Mutating a minibinder against an FMN reductase-like protein

The target is an NADPH-dependent FMN reductase-like domain-containing protein. Its binding site is built mostly from loops, many of their residues serines and glycines, alongside helical segments that carry tyrosines and acidic side chains.

Target sequence: MANILATAGSNSSTSINFELVRYTVSLIEGHQVETRDLSKEDFPMYSKDLEDAHGIPPGIEGLHKRLREADGLVLSVNEHNGNPSAFTKNLLDWLSRKDRKFLEGLPILLLSASGGKRGAQSSREVVAKMITRFGAEVAAQWSLPSYYDNFDPEKGITDPELLEDHGRALDTFLAKL

Starting minibinder, 65 residues: MSVSEIVREQALEAARAGKATGSPALFERAAALFKELKELLEDSDDENPDDLEIHRILKGYERRQ

Co-folded model of the target and the binder:
Amino acid sequence: MANILATAGSNSSTSINFELVRYTVSLIEGHQVETRDLSKEDFPMYSKDLEDAHGIPPGIEGLHKRLREADGLVLSVNEHNGNPSAFTKNLLDWLSRKDRKFLEGLPILLLSASGGKRGAQSSREVVAKMITRFGAEVAAQWSLPSYYDNFDPEKGITDPELLEDHGRALDTFLAKL
Amino acid sequence: MSVSEIVREQALEAARAGKATGSPALFERAAALFKELKELLEDSDDENPDDLEIHRILKGYERRQ
């Protein structure tokens, strides 16, 4: 039994990436999963001046503690302009100021989803590369293309091939716990 | 307003009206408009809440068929 932290790299209250996280978590048995909705978290924009004046925000301290206590991370990221959102980038920047290796030793299932045909794959690839600087080992990664064609709010992933591929990524991640 | 914003607004209006009235014609209009909208969506769309609302309405209708 492992402790899994699951979240979306989006502060949108209507995040389809968070919907994918919830679906993914619903398939996990035999582990404890904490699903964290970041849409209500308020992280100020990182700056050296702010860090010097006030230190690390309490929300970042708390999230860091949860990351260090977790045995695995499920993370799904949205895409803004071919990259992770400013929210996600800011979060990673703050965490890296707290702990340069905040993802060391933590297996990660890295996901993305969009209404577009690539499922925010460009953002996922940027994040996958960026987080290696923080000690991450991405155990598996996958993207859900065309969310509105391939995802049912009640049934989850509806395309048989996508369903199989998602399950394979999830199983690979679970094998690393 | 952009073409996608106009189509989105029309799809949402039709979806809500279909839900309110039960009219198959309004659901089918919403589905046709949403099909057009989905072809316009890009990876960098801002996870528009209207798109998710239309989607949930139409999936609910499909389940009842």

All structures and binding changes here are computational predictions, not observations.

At the start, the binder's second and third helices rest against target Y148, while the loop between them presents D43 to target S114 and R118 to A120. Each variant mutates the incumbent, the best binder so far, and is compared with it.

How would you describe the impact of R63->Y on binding?

Result: Negative, according to the prediction, so the starting design remains the incumbent. In the third helix, binder R63 forms salt bridges with target D152 and E154. Tyrosine hydrogen-bonds to D152 and the E154 backbone instead, while binder D43 and S44 lose hydrogen bonds to the target backbone. The cost may lie in the lost charge pairing, the loosened loop or both.

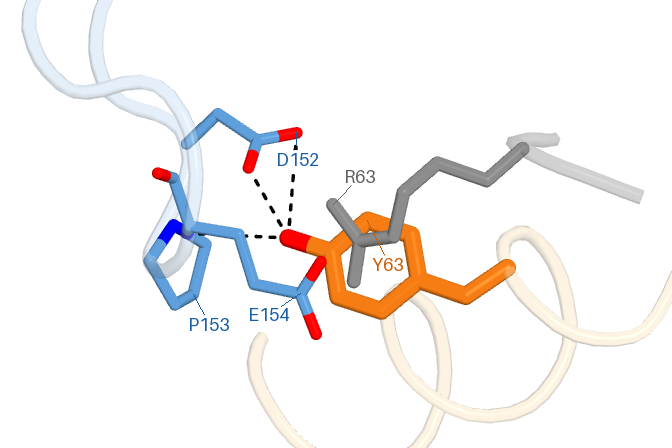
R63->Y beside target D152, P153 and E154, with the old side chain in gray, the new one in orange and target residues in blue. Throughout, dashed lines are the polar contacts of just the one model drawn; the text follows the consensus of the predictions, so the two can differ.

If H55->Y were made, would binding to the target suffer?

Result: No, predicted binding improves, and this variant becomes the incumbent. Like histidine, this third-helix tyrosine lies against target Y148 and P153 and hydrogen-bonds to the F151 backbone, but it also reaches Y147. The larger ring plausibly suits this aromatic patch better. Elsewhere, binder E42 and D43 engage target K117, while L41 loses packing.

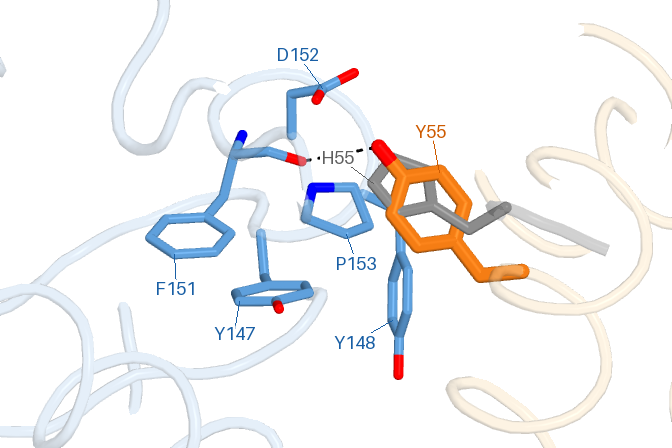
H55->Y among target Y147, Y148, F151 and P153.

Would you expect M1->Q to destabilise the binder–target complex?

Result: Yes, the complex is predicted to be less stable, and M1 stays. Neither residue keeps a lasting contact with the target. The binder nonetheless moves, with E39 replacing E42 and D43 as the partner of target K117. The contacts do not explain why this terminal mutation has that effect.

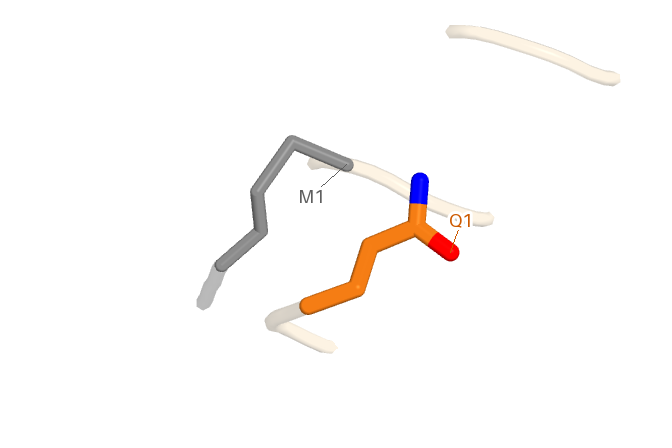
M1->Q, with no target residue near enough to show.

What impact would D45->M together with R63->D have on binding?

Result: A negative one in the model, so neither is kept. In the incumbent it is binder D45 that occupies the pocket at target S114, hydrogen-bonding to that serine and the G119 and A120 backbone, and pairing with R118. Methionine cannot reproduce these bonds and lies against target H80 in a shifted pose. Meanwhile, binder D63 loses arginine's salt bridge to target E154. Either loss could be responsible.

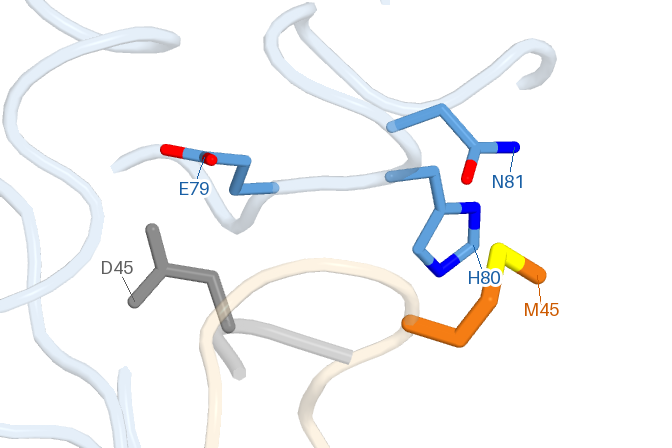
D45->M near target E79, H80 and N81, with the old binder overlaid on the new pose.

If L41->H and D45->R were made, would binding suffer?

Result: Yes, predicted binding suffers badly, and the incumbent stands. The variant cannot be placed reliably, so its contacts are unknown. Binder L41 only grazes target G115 and G116, whereas D45 is closely held. A long, positive arginine seems ill suited to a pocket beside target R118, though the two mutations cannot be judged separately.

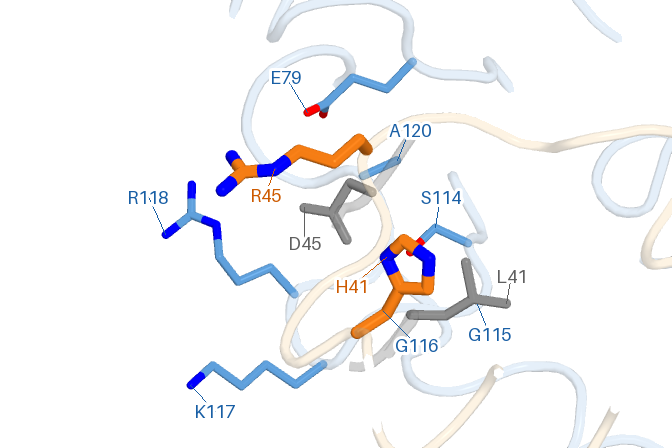
L41->H and D45->R overlaid on the earlier pose, near target E79, S114, G115 and R118.

Would you expect D43->N with S44->N to destabilise the complex?

Result: No, the modelled complex is stabilised, and both mutations are carried forward. Binder N43 hydrogen-bonds to target K117 in place of a salt bridge, N44 merely brushes G116, and binder E47 gains a hydrogen bond to target S10. Removing one charge from this very acidic loop may help it settle, but neither mutation can take the credit alone.

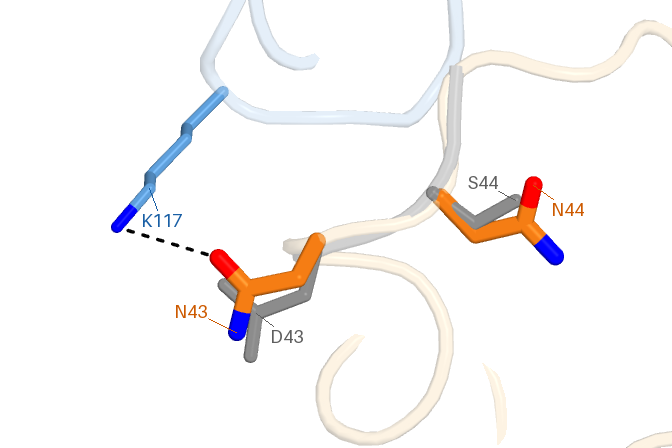
D43->N and S44->N beside target K117.

How would you describe the impact of K59->H on binding?

Result: Negligible, by prediction, and the incumbent keeps K59. This third-helix lysine forms a salt bridge with target D152 and touches P153. Histidine retains P153, hydrogen-bonds to D152 and adds packing against E154, which may roughly repay the lost charge pair.

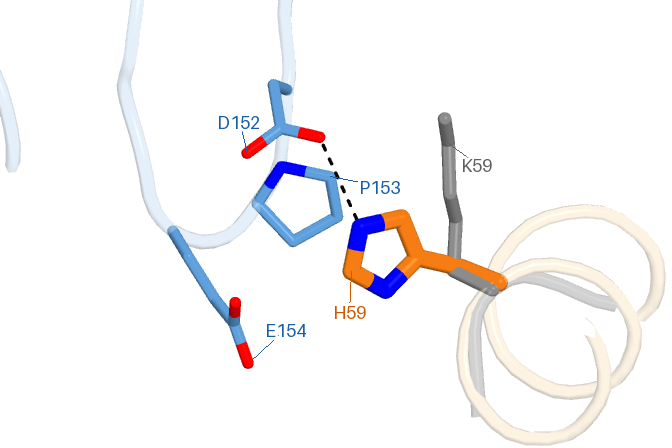
K59->H beside target D152, P153 and E154.

Would binding suffer under N43->D and N44->D?

Result: Yes, computed binding falls steeply, and both asparagines stay. The pose changes as binder D43 enters the target S114 pocket previously held by D45, and D44 bonds to the backbone of target N81 and G82. Both new carboxylates lie near target E79, and binder E42 lets go of K117. Charge repulsion and the rearranged loop are plausible causes.

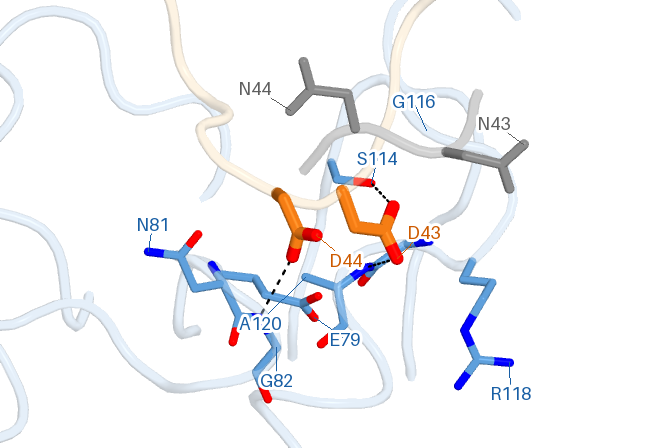
N43->D and N44->D near target E79, N81, S114 and R118, with the old binder overlaid on the new pose.

Would you expect E47->G plus K59->Q to destabilise the complex?

Result: Yes, severe destabilisation is predicted, and the variant is dropped. No dependable pose emerges. In the incumbent, binder E47 hydrogen-bonds to target S10, S15 and N78. Glycine removes that side chain and makes the loop more flexible, while glutamine cannot form the salt bridge to target D152. Since position 59 tolerates histidine, suspicion falls more on glycine, though it is not tested alone.

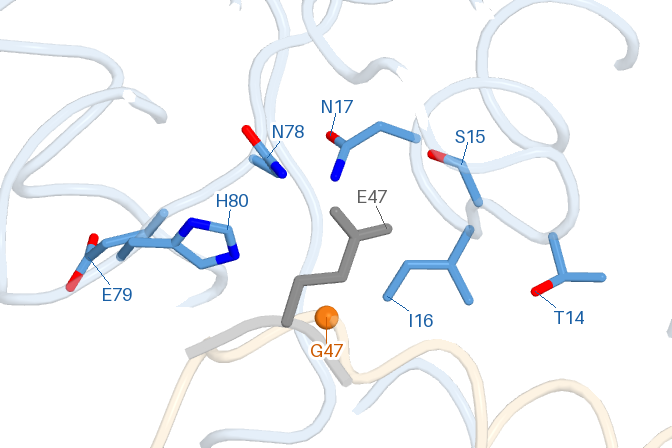
E47->G overlaid on the earlier pose, near target S15, N17, N78 and E79.

How would D45->T combined with D51->L affect binding?

Result: Very negatively, the model suggests, so both aspartates remain. Again the binder's placement is uncertain. Threonine lacks the carboxylate that suits target S114 and the G119 and A120 backbone, and leucine removes a charge from the third helix beside target Y148. Either could account for the decline.

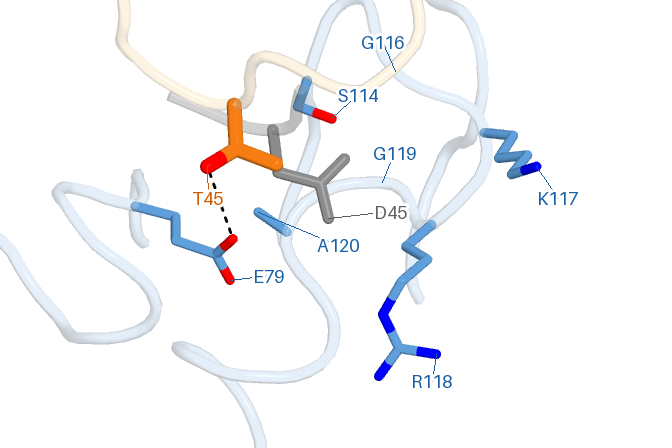
D45->T near target S114, R118, G119 and A120.

If F27->L and Y55->H were made, would binding suffer?

Result: Yes, it is expected to weaken greatly, and the incumbent holds. Binder H55 keeps target Y148, P153 and F151 but loses Y147, and binder E47 and L52 both lose target S15. This agrees with the earlier preference for tyrosine. Position 27, in the second helix, has no stable target contact with either side chain, but it might matter through the binder's own fold.

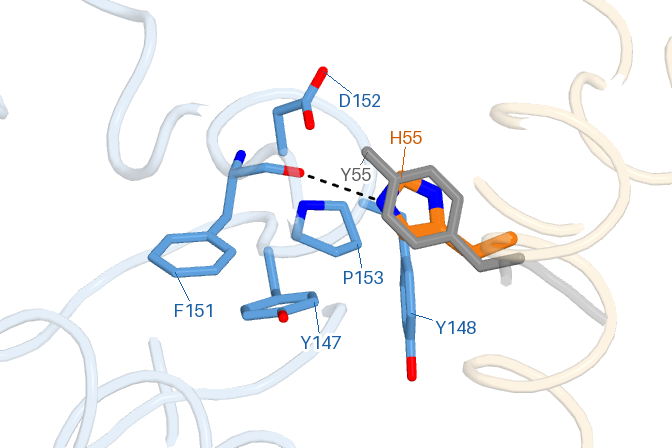
Y55->H among target Y147, Y148, F151 and P153.

Would D51->W together with K59->T destabilise the complex?

Result: Yes, the computed complex is much less stable, and neither is adopted. Binder W51 lies against target Y148, as aspartate does, and finds no new partner for its bulk. The short T59 loses the salt bridge to target D152 and scarcely reaches P153. Contacts with target S10 and S15 also go, so the damage may extend beyond the mutated positions.

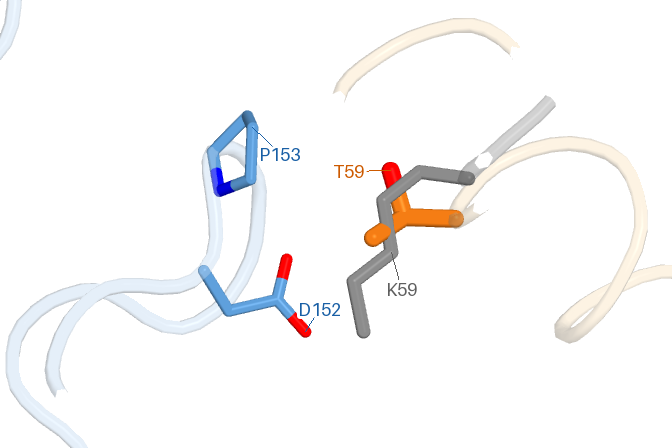
K59->T beside target D152 and P153.

How would you describe the impact of K38->R and L52->F?

Result: Negligible for predicted binding, leaving the incumbent unchanged. In the second helix, binder R38 preserves lysine's packing against target Y148 and its salt bridge to D149. In the third, F52 keeps target T14 and I16 and trades S15 for E19 and Y147. Binder R56 loses its salt bridge to target E19, and E47 its hydrogen bond to S15, so gains and losses may cancel.

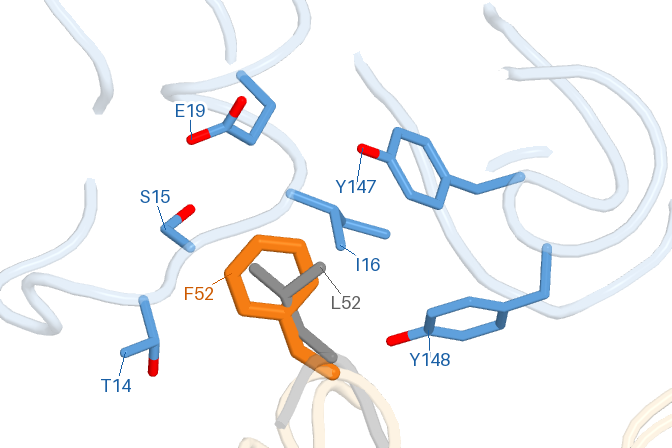
L52->F among target T14, I16, E19 and Y147.

If K38->M and D51->Y were made, would binding suffer?

Result: Yes, heavily in the prediction, and the variant is set aside. Both new side chains still touch target Y148, but neutral methionine cannot pair with D149, and binder E47 loses its hydrogen bonds to target S10 and S15. Leucine, tryptophan and tyrosine at binder position 51 all appear in much poorer variants, which hints that aspartate is preferred, although each comes with another mutation.

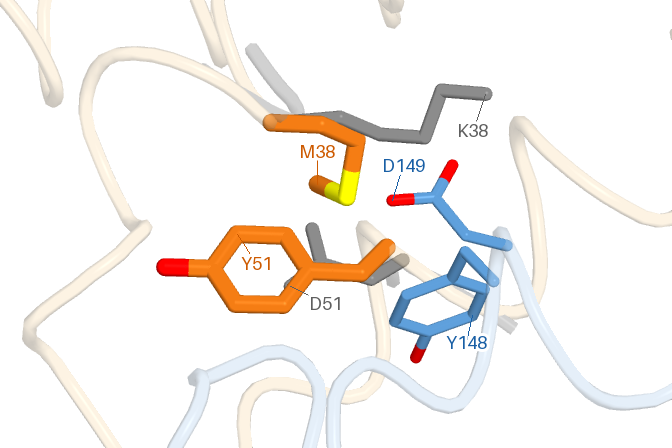
K38->M and D51->Y beside target Y148 and D149.

Would you expect N43->D with Y55->H to destabilise the complex?

Result: Yes, modelled stability drops sharply, so N43 and Y55 stay. Binder D43 again moves into the target S114 pocket, the pose changes, and binder E42 switches its backbone bond from target K117 to G116. Here H55 keeps target Y147, so loss of that contact cannot explain every poor histidine variant. The loop rearrangement may well contribute.

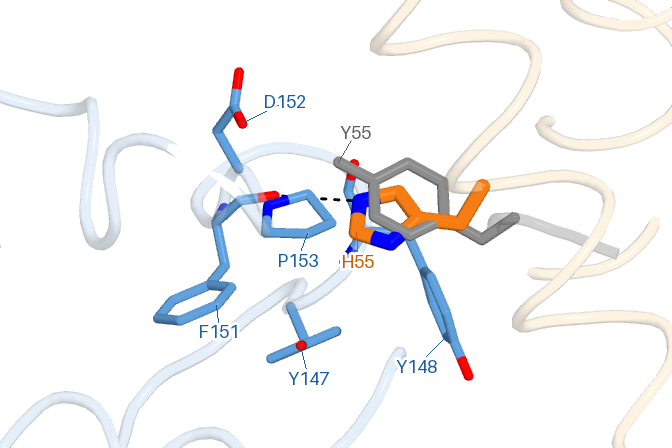
Y55->H beside target Y147, Y148, F151 and P153.

What impact would V3->E and R63->Y have on binding?

Result: A positive one, by prediction, and this variant becomes the incumbent. Binder Y63 exchanges a salt bridge with target E154 for hydrogen bonds to D152 and the E154 backbone. Position 3, in the first helix, makes no sustained target contact before or after. R63->Y alone fares worse in the starting design with the same tyrosine contacts, so the difference may come from E3 or from the mutations adopted since.

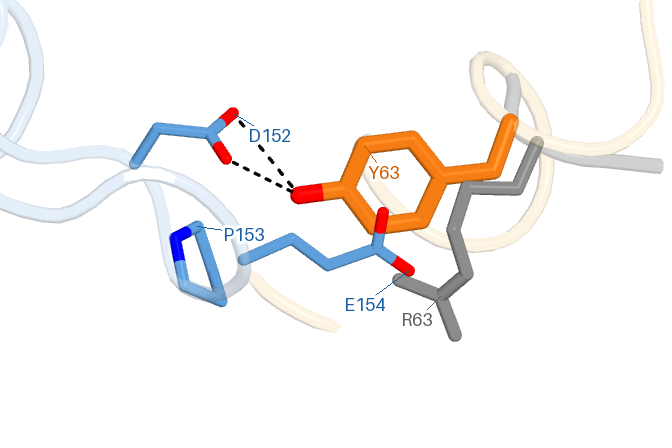
R63->Y near target D152, P153 and E154.

If N43->F and Y63->R were made, would binding suffer?

Result: Yes, a large loss is predicted, and the incumbent is retained. Binder F43 cannot hydrogen-bond to target K117 and hardly meets it. R63 regains the salt bridge to target E154 but gives up tyrosine's hydrogen bonds, while binder K38 comes off target Y148 and E47 loses S15. Earlier incumbents carry R63, which makes phenylalanine a suspect without isolating it.

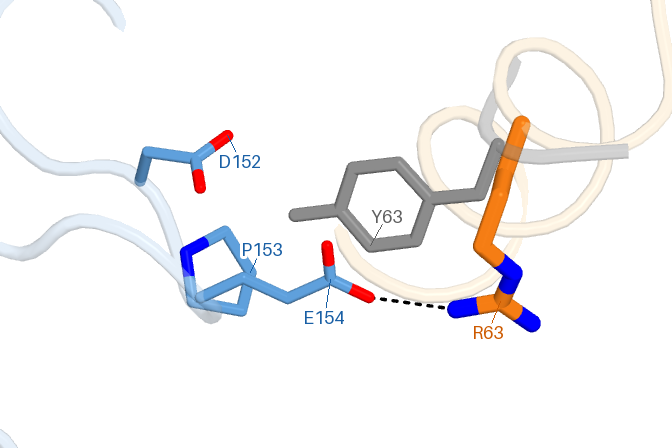
Y63->R beside target D152, P153 and E154.

The best design overall carries V3->E, D43->N, S44->N, H55->Y and R63->Y. It is predicted to bind far better than the starting design, with a confidently modelled interface.

Final sequence: MSESEIVREQALEAARAGKATGSPALFERAAALFKELKELLENNDDENPDDLEIYRILKGYEYRQ

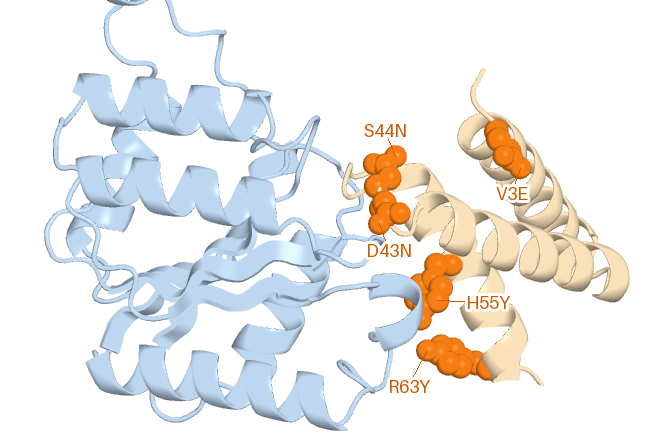
The whole final complex, with the target in pale blue, the binder in pale orange and side chains that differ from the start as orange spheres.

The predictions favor a binder loop with precisely placed acids: D45 for target S114, R118 and the G119 and A120 backbone, and E47 for target S10, S15 and N78. Beside them they favor neutral, polar asparagines at 43 and 44, with binder E42 and N43 holding target K117.

On the helices, they favor tyrosine at 55 against target Y147, Y148 and P153, with binder F34 and D51 also flanking Y148. Position 38 appears to want a positive side chain for target D149, and 52 a hydrophobic one for target T14 and I16. Lysine or histidine at 59 reaches target D152 and P153. Tyrosine at 63 is favored for target D152 and E154 only in the later design, alongside E3.

The predictions argue against aspartate or phenylalanine at 43, replacing D45 or E47, large hydrophobic residues at 51, and returning to histidine at 55. Most of these warnings rest on paired mutations, so they are firmer for the combinations than for any one residue.